Minibinder design against a SnoaL-like domain-containing protein

Target, a SnoaL-like domain-containing protein from Flavobacteriaceae: MNSVKKITEELLDYLGKRDLNNLINLFSKNIEWEIPGNVKNVDWLGKRSSKDEIKKNFNMLWSATEPLSVRINKIFIEDDEAVIAGAFSTKMVKTNKRVDSIFFIHIVIKNQKIIKYTLLEDSYAVSEALI

Starting binder: SNNMTPEERERRRQYLRKENLETLEKMAAVMRGEVEGDLTEEEREEIFLGYAARHKEIVDELNQ

Here is the predicted structure of the unmutated complex.
Amino acid sequence: MNSVKKITEELLDYLGKRDLNNLINLFSKNIEWEIPGNVKNVDWLGKRSSKDEIKKNFNMLWSATEPLSVRINKIFIEDDEAVIAGAFSTKMVKTNKRVDSIFFIHIVIKNQKIIKYTLLEDSYAVSEALI
Amino acid sequence: SNNMTPEERERRRQYLRKENLETLEKMAAVMRGEVEGDLTEEEREEIFLGYAARHKEIVDELNQ
């Protein structure tokens, strides 16, 4: 198993368990991080560049959401990169509204650490569910 | 933009939200191998990233 596949599998495991400390240790000190979306209305969306910022984002996301289900449909690995394709269902704690979305996580790995992380999802369904 | 009526602006936003969901569906199709032609894995990834870039462009406009 190459290191890209192992890191990708560890990422999914720690995300699913909400294991913040082990999750953060997968990332490089300096990171290109992005979750595109309604940045005016959703605090955990947008760009970040450090482990401390990412840790705060996961804390915000995880306190705002109750996971209902996750399905991983495909993992694509090429060279130093992986794309994870799946679907999630989550409930917003504030409103009790449910969001269903397909999603993609694109990562780039260098020196056995994630240096780029992008999550793509139906970000406007997320923002609508928060109100 | 500034020259749009409120109604035109709302129609543009609805169109963009629909197009944004379509980028996700296109990305899913690429990942499932439902793209025409004999593509290398590198070419497949390039197509995926093109839709991802379009997705981000639409999000940027919706944030205006």
């Amino acid at each position: 198993m190459n290191s890209v596949k192992k890191i990708t599998e560890e990422l999914l495991d720690y995300l699913g368990k909400r294991d913040l400390n082990n999750l953060i240790n997968l990332f490089s000190k300096n990171i290109e991080w992005e979750i595109p979306g309604n940045v005016k209305n959703v605090d955990w969306l947008g760009k970040r560049s450090s482990k401390d910022e990412i840790k705060k984002n996961f804390n915000m996301l995880w306190s705002a959401t109750e996971p209902l289900s996750v399905r991983i449909n495909k993992i694509f690995i090429e060279d130093d990169e992986a794309v994870i394709a799946g679907a999630f269902s989550t409930k917003m704690v504030k409103t009790n509204k449910r969001v269903d979305s397909i999603f993609f996580i694109h990562i780039v790995i260098k020196n056995q650490k994630i240096i780029k992380y992008t999550l793509l999802e139906d970000s406007y369904a997320v923002s609508e569910a928060l109100i | 933009s500034n020259n749009m009526t409120p109604e035109e602006r709302e129609r543009r936003r609805q169109y963009l939200r629909k197009e944004n969901l379509e980028t996700l569906e296109k990305m899913a199709a690429v990942m499932r191998g439902e793209v025409e032609g004999d593509l290398t894995e590198e070419e497949r990834e390039e197509i995926f990233l093109g839709y991802a870039a379009r997705h981000k462009e639409i999000v940027d406009e919706l944030n205006q």

All structures and changes in binding described here were computed predictions, not measurements.

Trial 1. N20F replaced binder Asn20, which had no lasting target contact from helix 1, and V59T replaced Val59, which rested on target Pro36 and Gly37 from helix 2. Introduced together, they were a large setback for predicted binding. The variant could not be placed reliably, leaving the cause unclear.

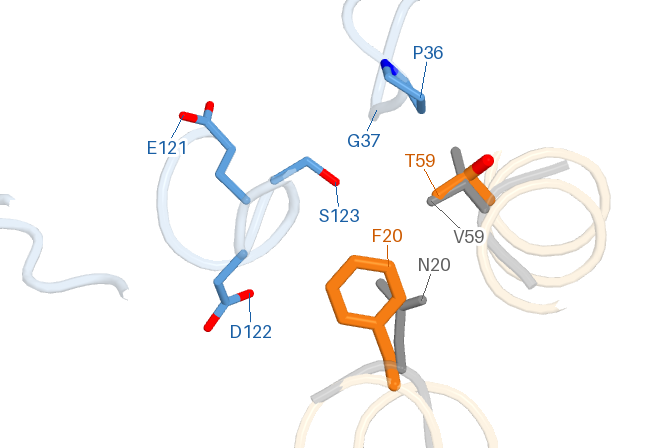
V59T and N20F overlaid on the parent's pose near target Pro36, Gly37 and Asp122, with old side chains gray, new ones orange and target residues blue. In every panel, a dashed line is a polar contact in that particular model; the description keeps to bonds found in a majority of the models.

Trial 2. E25I changed a helix 1 glutamate that grazed target Ile102, and E45H a helix 2 glutamate lying against target Phe76, near the like-charged Glu81. Compared with the parent, the pair produced far looser predicted binding. No dependable pose emerged to show why.

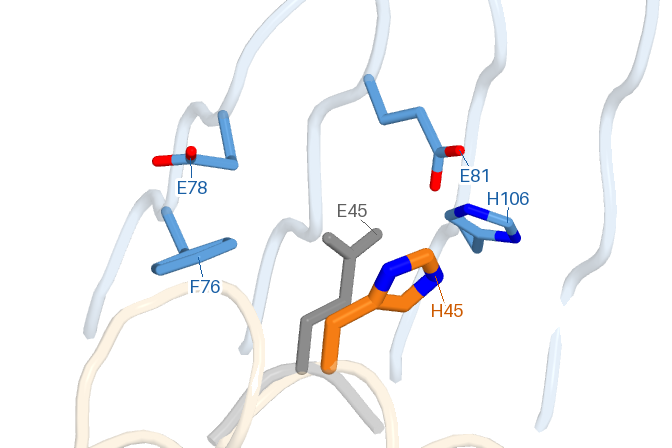
E45H overlaid on the parent's pose near target Phe76, Glu78 and Glu81.

Trial 3. M27L altered a methionine on target Phe104 and Leu120, E45D shortened the acid beside target Phe76, and K56L replaced the lysine salt-bridged to target Glu34. N63Q lengthened an asparagine hydrogen-bonded to target Gly37, Lys40 and Tyr124. With these mutations, the modelled interaction was severely undermined, and the binder's position became uncertain. Disrupted polar contacts may have contributed.

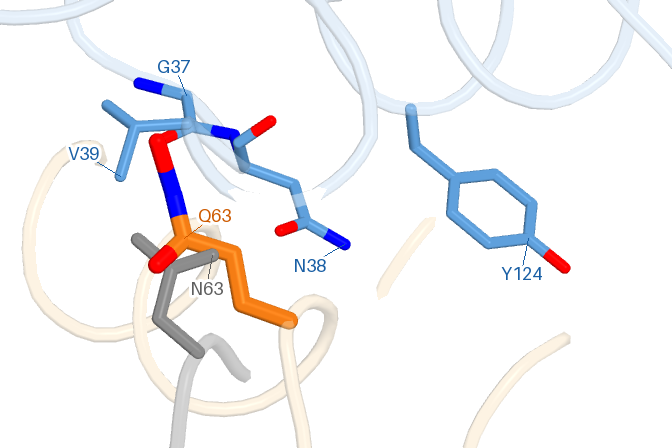
N63Q with target Gly37, Asn38, Val39 and Tyr124.

Trial 4. L21K replaced a helix 1 leucine touching target Asp122, and Q64Y the terminal glutamine that brushed target Lys40. This pair worsened predicted binding greatly. Although lysine could in principle pair with aspartate, no credible complex supported that idea.

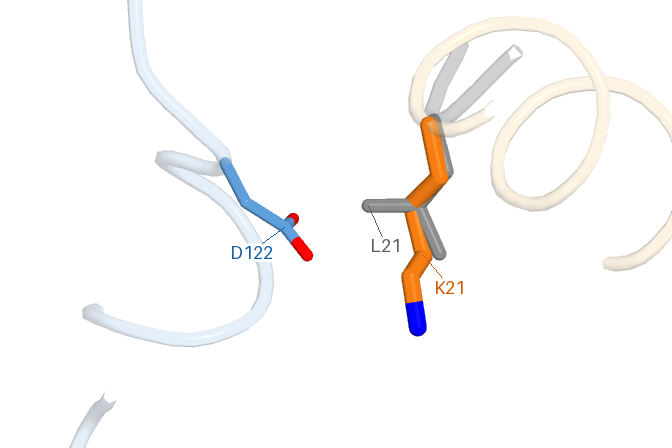
L21K with target Asp122.

Trial 5. R17K and K56L changed residues salt-bridged to target Glu128 and Glu34, respectively. E45H changed the contact with target Phe76, and H55N a histidine hydrogen-bonded to the backbone of target Glu121. The set was a major setback for predicted binding. The binder adopted a different pose, with its Lys17 at target Glu78, His45 at target Asp122, and Asn55 and Leu56 on target Phe104. The original polar contacts may have helped set its orientation.

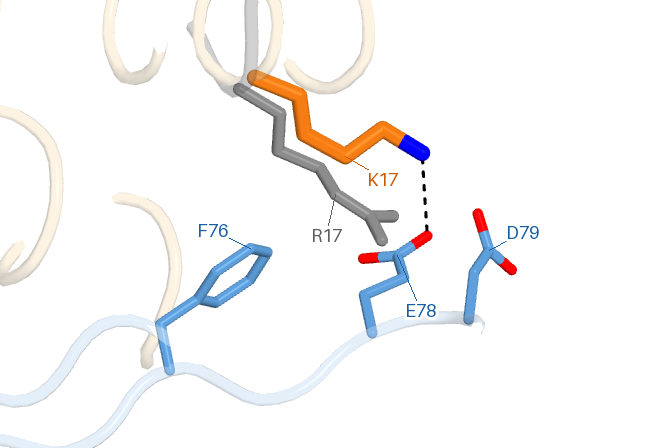
R17K near target Phe76, Glu78 and Asp79, with the parent overlaid on the variant's pose.

Trial 6. R13W replaced an arginine skimming target Tyr124, and R17E reversed the charge paired with target Glu128. M31F altered a methionine nestled among target Lys74, Phe76, Val83, Ala85 and Phe104, while E45D shortened the acid at target Phe76. Against the parent, they produced much looser modelled binding, with no trustworthy pose. Charge repulsion or a poorly fitting ring could have been responsible.

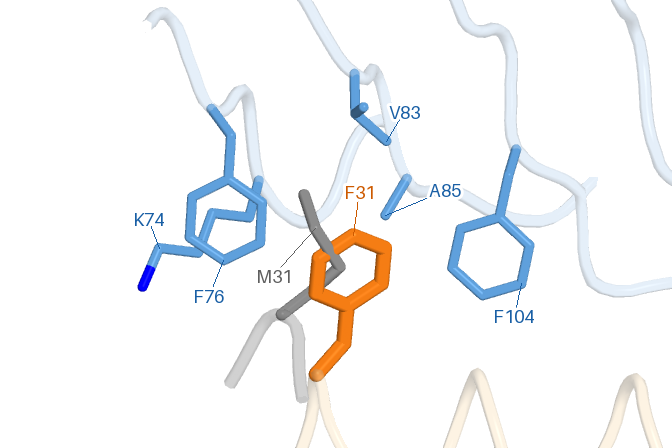
M31F with target Lys74, Phe76, Val83, Ala85 and Phe104.

Trial 7. L24F enlarged a helix 1 leucine contacting target Ile102, Phe104 and Leu120 through Asp122. L62E put a charge where a helix 2 leucine met target Tyr124. Due to these mutations, the predicted interaction was badly undermined. No clear placement emerged, so crowding at position 24 and lost hydrophobic contact at 62 remained conjectures.

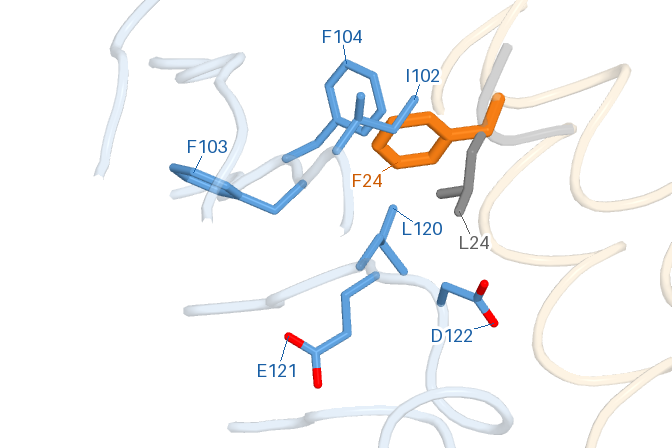
L24F overlaid on the parent's pose near target Ile102, Phe104 and Leu120.

Trial 8. L24W and M27F put aromatics in place of two residues lying on target Phe104 and Leu120. R17K changed the partner of target Glu128, and V59N the valine on target Pro36 and Gly37. The combination sharply worsened computed binding. In a changed pose, binder Trp24 met target Phe104, His106, Thr118 and Leu120, and binder Phe27 also touched that leucine. Binder Lys17 and Asn59 moved to target Asp79 and Phe76, respectively. The rings may have been too bulky for the original arrangement.

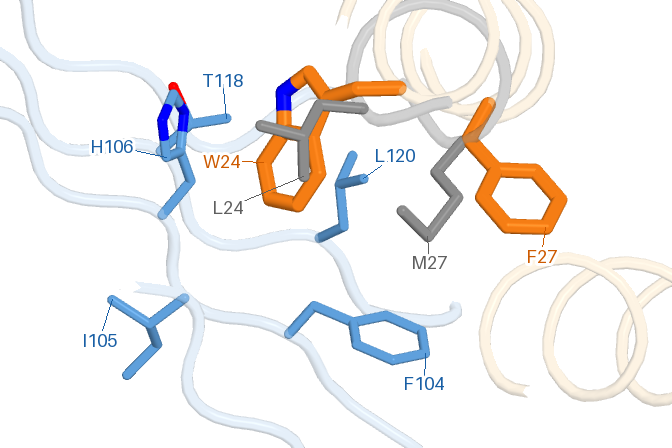
L24W and M27F near target Phe104, His106 and Leu120, with the parent overlaid on the variant's pose.

Trial 9. E45L replaced the glutamate against target Phe76 and near Glu81, and H55Y the histidine bonded to the backbone of target Glu121. Together they were a large improvement for predicted binding, and the variant became the parent. Binder Leu45 lay against target Phe76, Glu78 and Glu81, while binder Tyr55 kept the hydrogen bond and packed against target Pro36, Leu120 and Glu121. Relieved repulsion and fuller packing were plausible reasons, though neither mutation was tested alone.

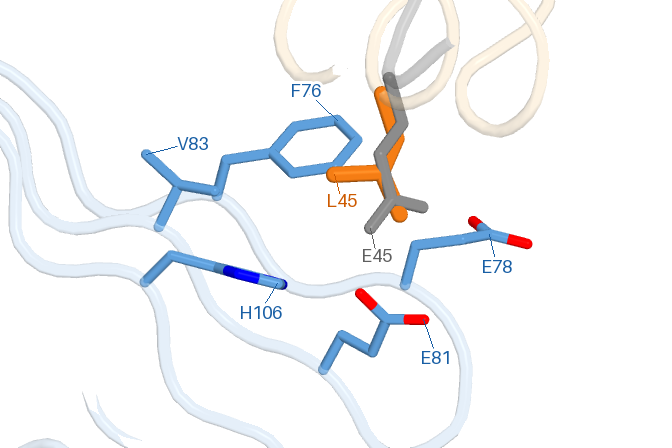
E45L with target Phe76, Glu78 and Glu81.

Trial 10. Along helix 2, E41D changed a contact with target Phe76, F48Y a ring on target Val83 and Phe104, and A52V an alanine grazing target Leu120. N63K replaced the asparagine bonded to target Gly37, Lys40 and Tyr124. Compared with the parent, they produced looser predicted binding. Binder Tyr48 kept its partners and Val52 reached target Leu120, but binder Lys63 lost the hydrogen bonds and Asp41 approached the like-charged target Glu78. These costs, with reduced packing elsewhere, probably outweighed the gain.

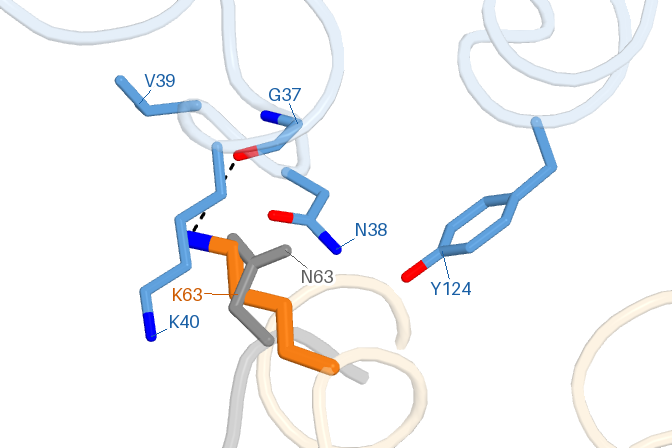
N63K with target Gly37, Asn38, Lys40 and Tyr124.

Trial 11. N20F and V59T returned on the current parent, replacing the unengaged asparagine and the valine on target Pro36 and Gly37. The modelled interaction was greatly undermined. Binder Phe20 reached target Asp122 and Tyr124, but Thr59 kept only target Gly37. Binder Leu24 also lost target Leu120, and Asn63 its bond to target Tyr124, suggesting that the new packing came at the expense of existing contacts.

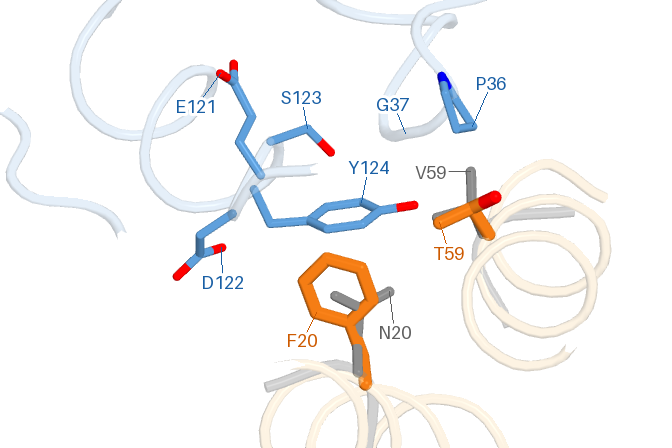
V59T and N20F with target Pro36, Gly37, Asp122 and Tyr124.

Trial 12. A28Y enlarged a helix 1 alanine on target Phe104, and E41W the glutamate on target Phe76. The pair worsened predicted binding substantially. Binder Tyr28 hydrogen-bonded to target Asn73 and touched target Ala85, Ile102 and Phe104, while Trp41 stayed on target Phe76. Binder Glu42 drew near the like-charged target Glu78, but the contacts did not readily explain so large a loss.

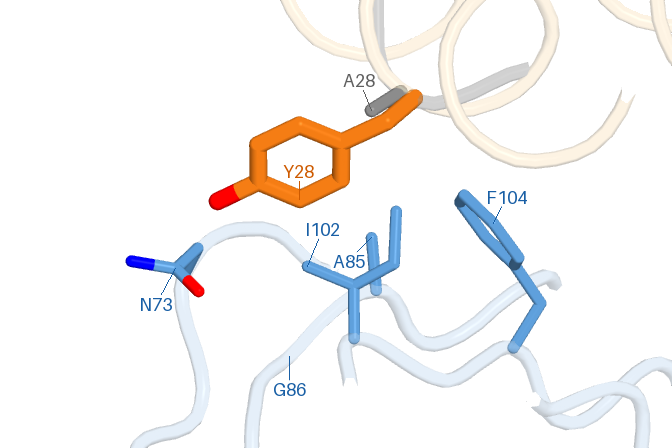
A28Y with target Asn73, Ala85, Ile102 and Phe104.

Trial 13. N20F and T23V changed two helix 1 residues without persistent target contacts. In this binder they were a large setback for expected binding. Binder Phe20 again met target Asp122 and Tyr124, and binder Val23 stayed unengaged. Binder Leu24, Ala28 and Leu45 lost target Leu120, Phe104 and Glu81, respectively, perhaps because the helices sat differently.

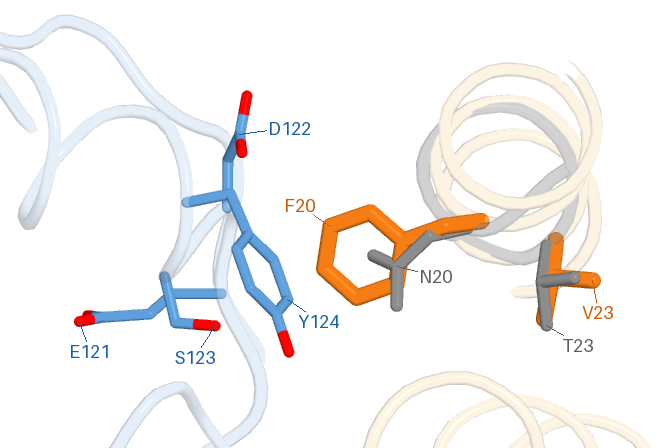
N20F and T23V with target Glu121 through Tyr124.

Trial 14. A28R replaced the alanine on target Phe104, and R44P a helix 2 arginine on target Phe76, near the like-charged Lys74. Relative to the parent, they produced roughly equivalent predicted binding and were not kept. Binder Arg28 touched target Ile102 and Phe104. Binder Pro44 retained target Phe76, though binder Glu41 lost it and Glu43 neared target Glu78. Gains and losses may have cancelled.

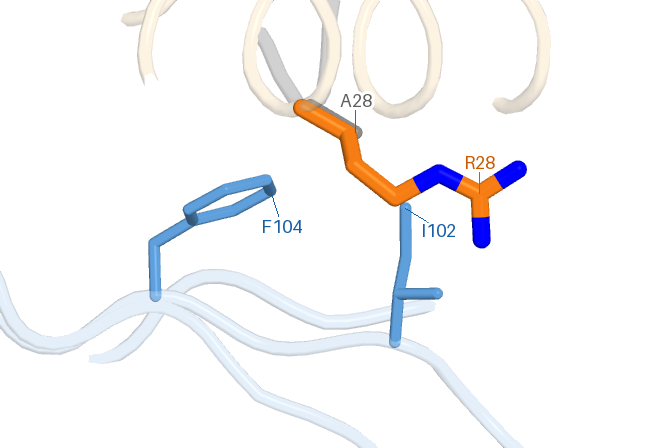
A28R with target Ile102 and Phe104.

Trial 15. E41D and E42D shortened acids that touched target Phe76 and grazed target Glu78, respectively. F48A removed the ring on target Val83 and Phe104, and K56R replaced the lysine on target Glu34 and Pro36. Owing to these mutations, the computed interaction was strongly undermined. Binder Arg56 kept the salt bridge but not the packing, Ala48 lost contact, Asp41 nearly did, and Asp42 sat against target Glu78. Lost hydrophobic cover and added repulsion were likely contributors.

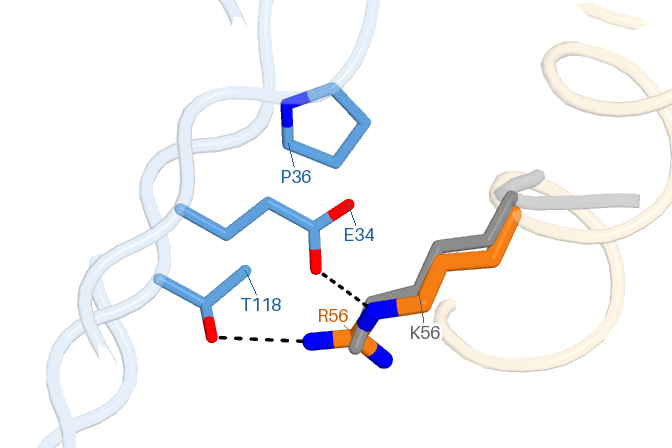
K56R with target Glu34, Pro36 and Thr118.

Trial 16. L45E and Y55H reversed the mutations adopted at target Phe76 and Glu121. V59K and N63R placed positive charges where valine and asparagine had met the target loop around Gly37. The set greatly worsened predicted binding and left no reliable pose. This agreed with trial 9, although the reversions could not be separated from the other mutations.

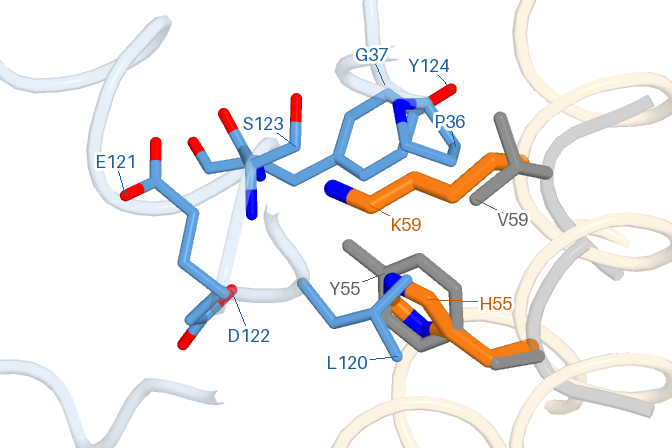
Y55H and V59K overlaid on the parent's pose near target Pro36, Gly37 and Glu121.

Trial 17. N20F and L39P changed residues without stable target contacts, the latter in the binder's connecting loop. L21P replaced the leucine on target Asp122, and V59T the valine on target Pro36 and Gly37. Introduced together, they were an improvement for predicted binding, and this variant became the parent. Binder Phe20 met target Asp122 and Tyr124, Thr59 met target Gly37 and Tyr124, and Tyr55 gained a hydrogen bond to the backbone of target Pro36. Binder Arg17 lost its salt bridge, and Leu24 lost target Ile102 and Phe104. Neither proline held a target contact, yet they alone distinguished this variant from trial 11. One or both may have reshaped the backbone to accommodate the other mutations.

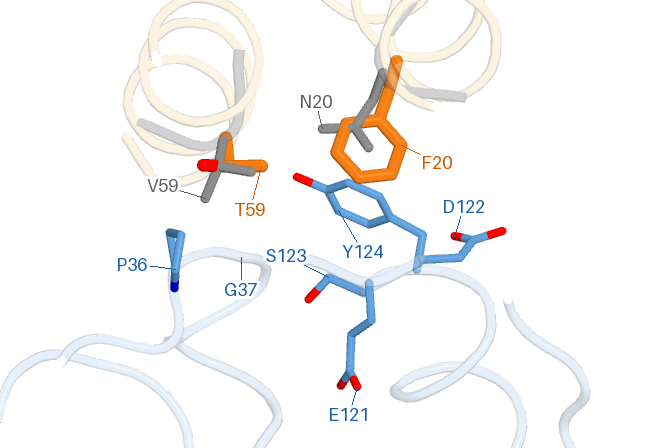
V59T and N20F with target Pro36, Gly37, Asp122 and Tyr124.

Trial 18. F20Y added a hydroxyl to the ring on target Asp122 and Tyr124, while Y55F removed one from the tyrosine bonded to the backbones of target Pro36 and Glu121. Compared with the parent, the exchange produced looser modelled binding. Binder Tyr20 hydrogen-bonded to target Glu121 and Ser123 but left target Tyr124. Binder Phe55 lost the backbone bonds, and Asn63 its bond to target Lys40. Weaker anchoring of helix 2 may have outweighed the gains on helix 1.

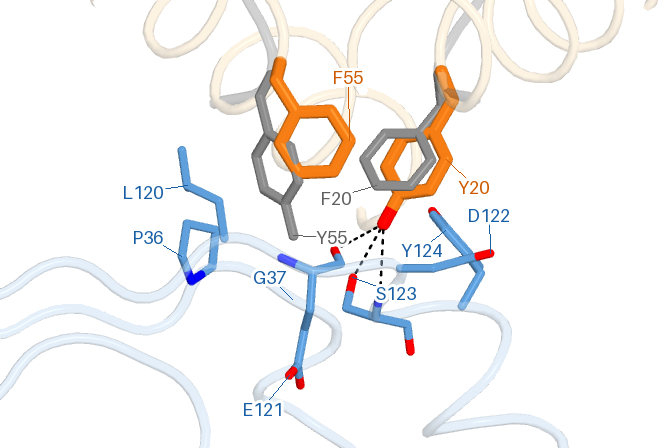
F20Y and Y55F with target Pro36, Glu121, Ser123 and Tyr124.

Trial 19. R17M replaced an arginine now resting on target Tyr124, A28F and M31F enlarged residues on the patch around target Phe104, and N63I replaced the asparagine bonded to target Gly37 and Lys40. Due to these mutations, the predicted interaction was heavily undermined. With no convincing pose, crowding and lost hydrogen bonding were only possible explanations.

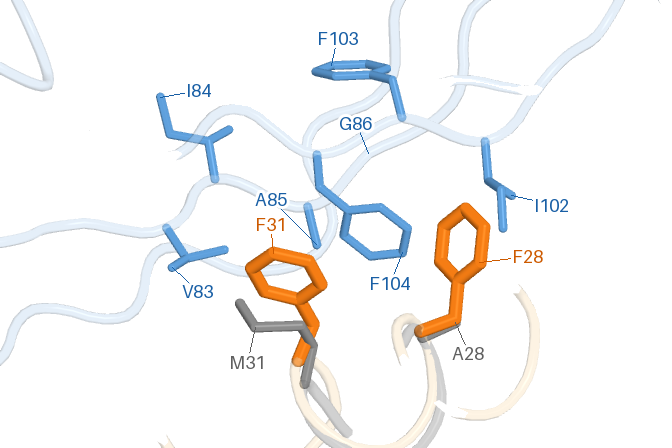
M31F and A28F overlaid on the parent's pose near target Val83, Ala85 and Phe104.

The best design came from trial 17 and carried N20F, L21P, L39P, E45L, H55Y and V59T. It was predicted to bind far better than the starting binder, with a confidently modelled interface.

Final binder: SNNMTPEERERRRQYLRKEFPETLEKMAAVMRGEVEGDPTEEERLEIFLGYAARYKEITDELNQ

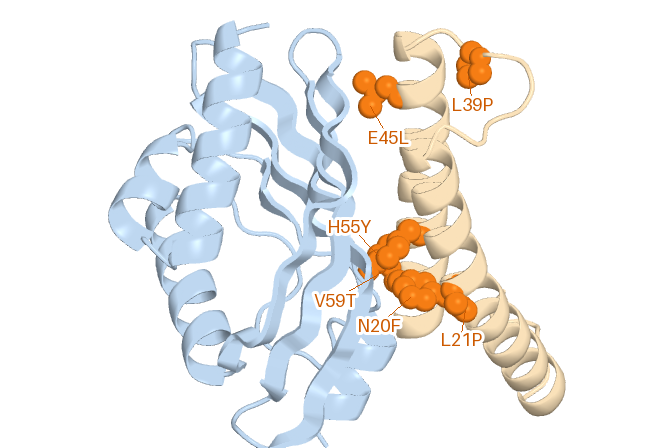
The final complex, with the target pale blue, the binder pale orange and side chains that differ from the start as orange spheres.

The predictions favored hydrophobic cover over the target strands bearing Phe76, Val83, Ala85 and Phe104, supplied by binder Met27, Ala28, Met31, Leu45 and Phe48. Beside target Glu78 and Glu81, leucine at binder position 45 appeared preferable to an acid, although its gain came jointly with Tyr55.

Around target Pro36 to Lys40 and Glu121, they favored hydrogen bonding, from a tyrosine at binder position 55 and an asparagine at 63, with binder Lys56 pairing with target Glu34. Binder Arg17, Phe20, Leu24, Thr59 and Leu62 covered the area around target Asp122 and Tyr124. The Phe20 and Thr59 pair was favored only alongside the two prolines, so those mutations are best treated as a unit.

The predictions disfavored variants with aromatics at binder positions 24, 27, 28 or 31, acids drawn toward target Glu78, or replacements for binder Phe48, Lys56 or Asn63. Each caution rests on combined mutations, but added contacts repeatedly failed to help when established packing and hydrogen bonds were lost with them.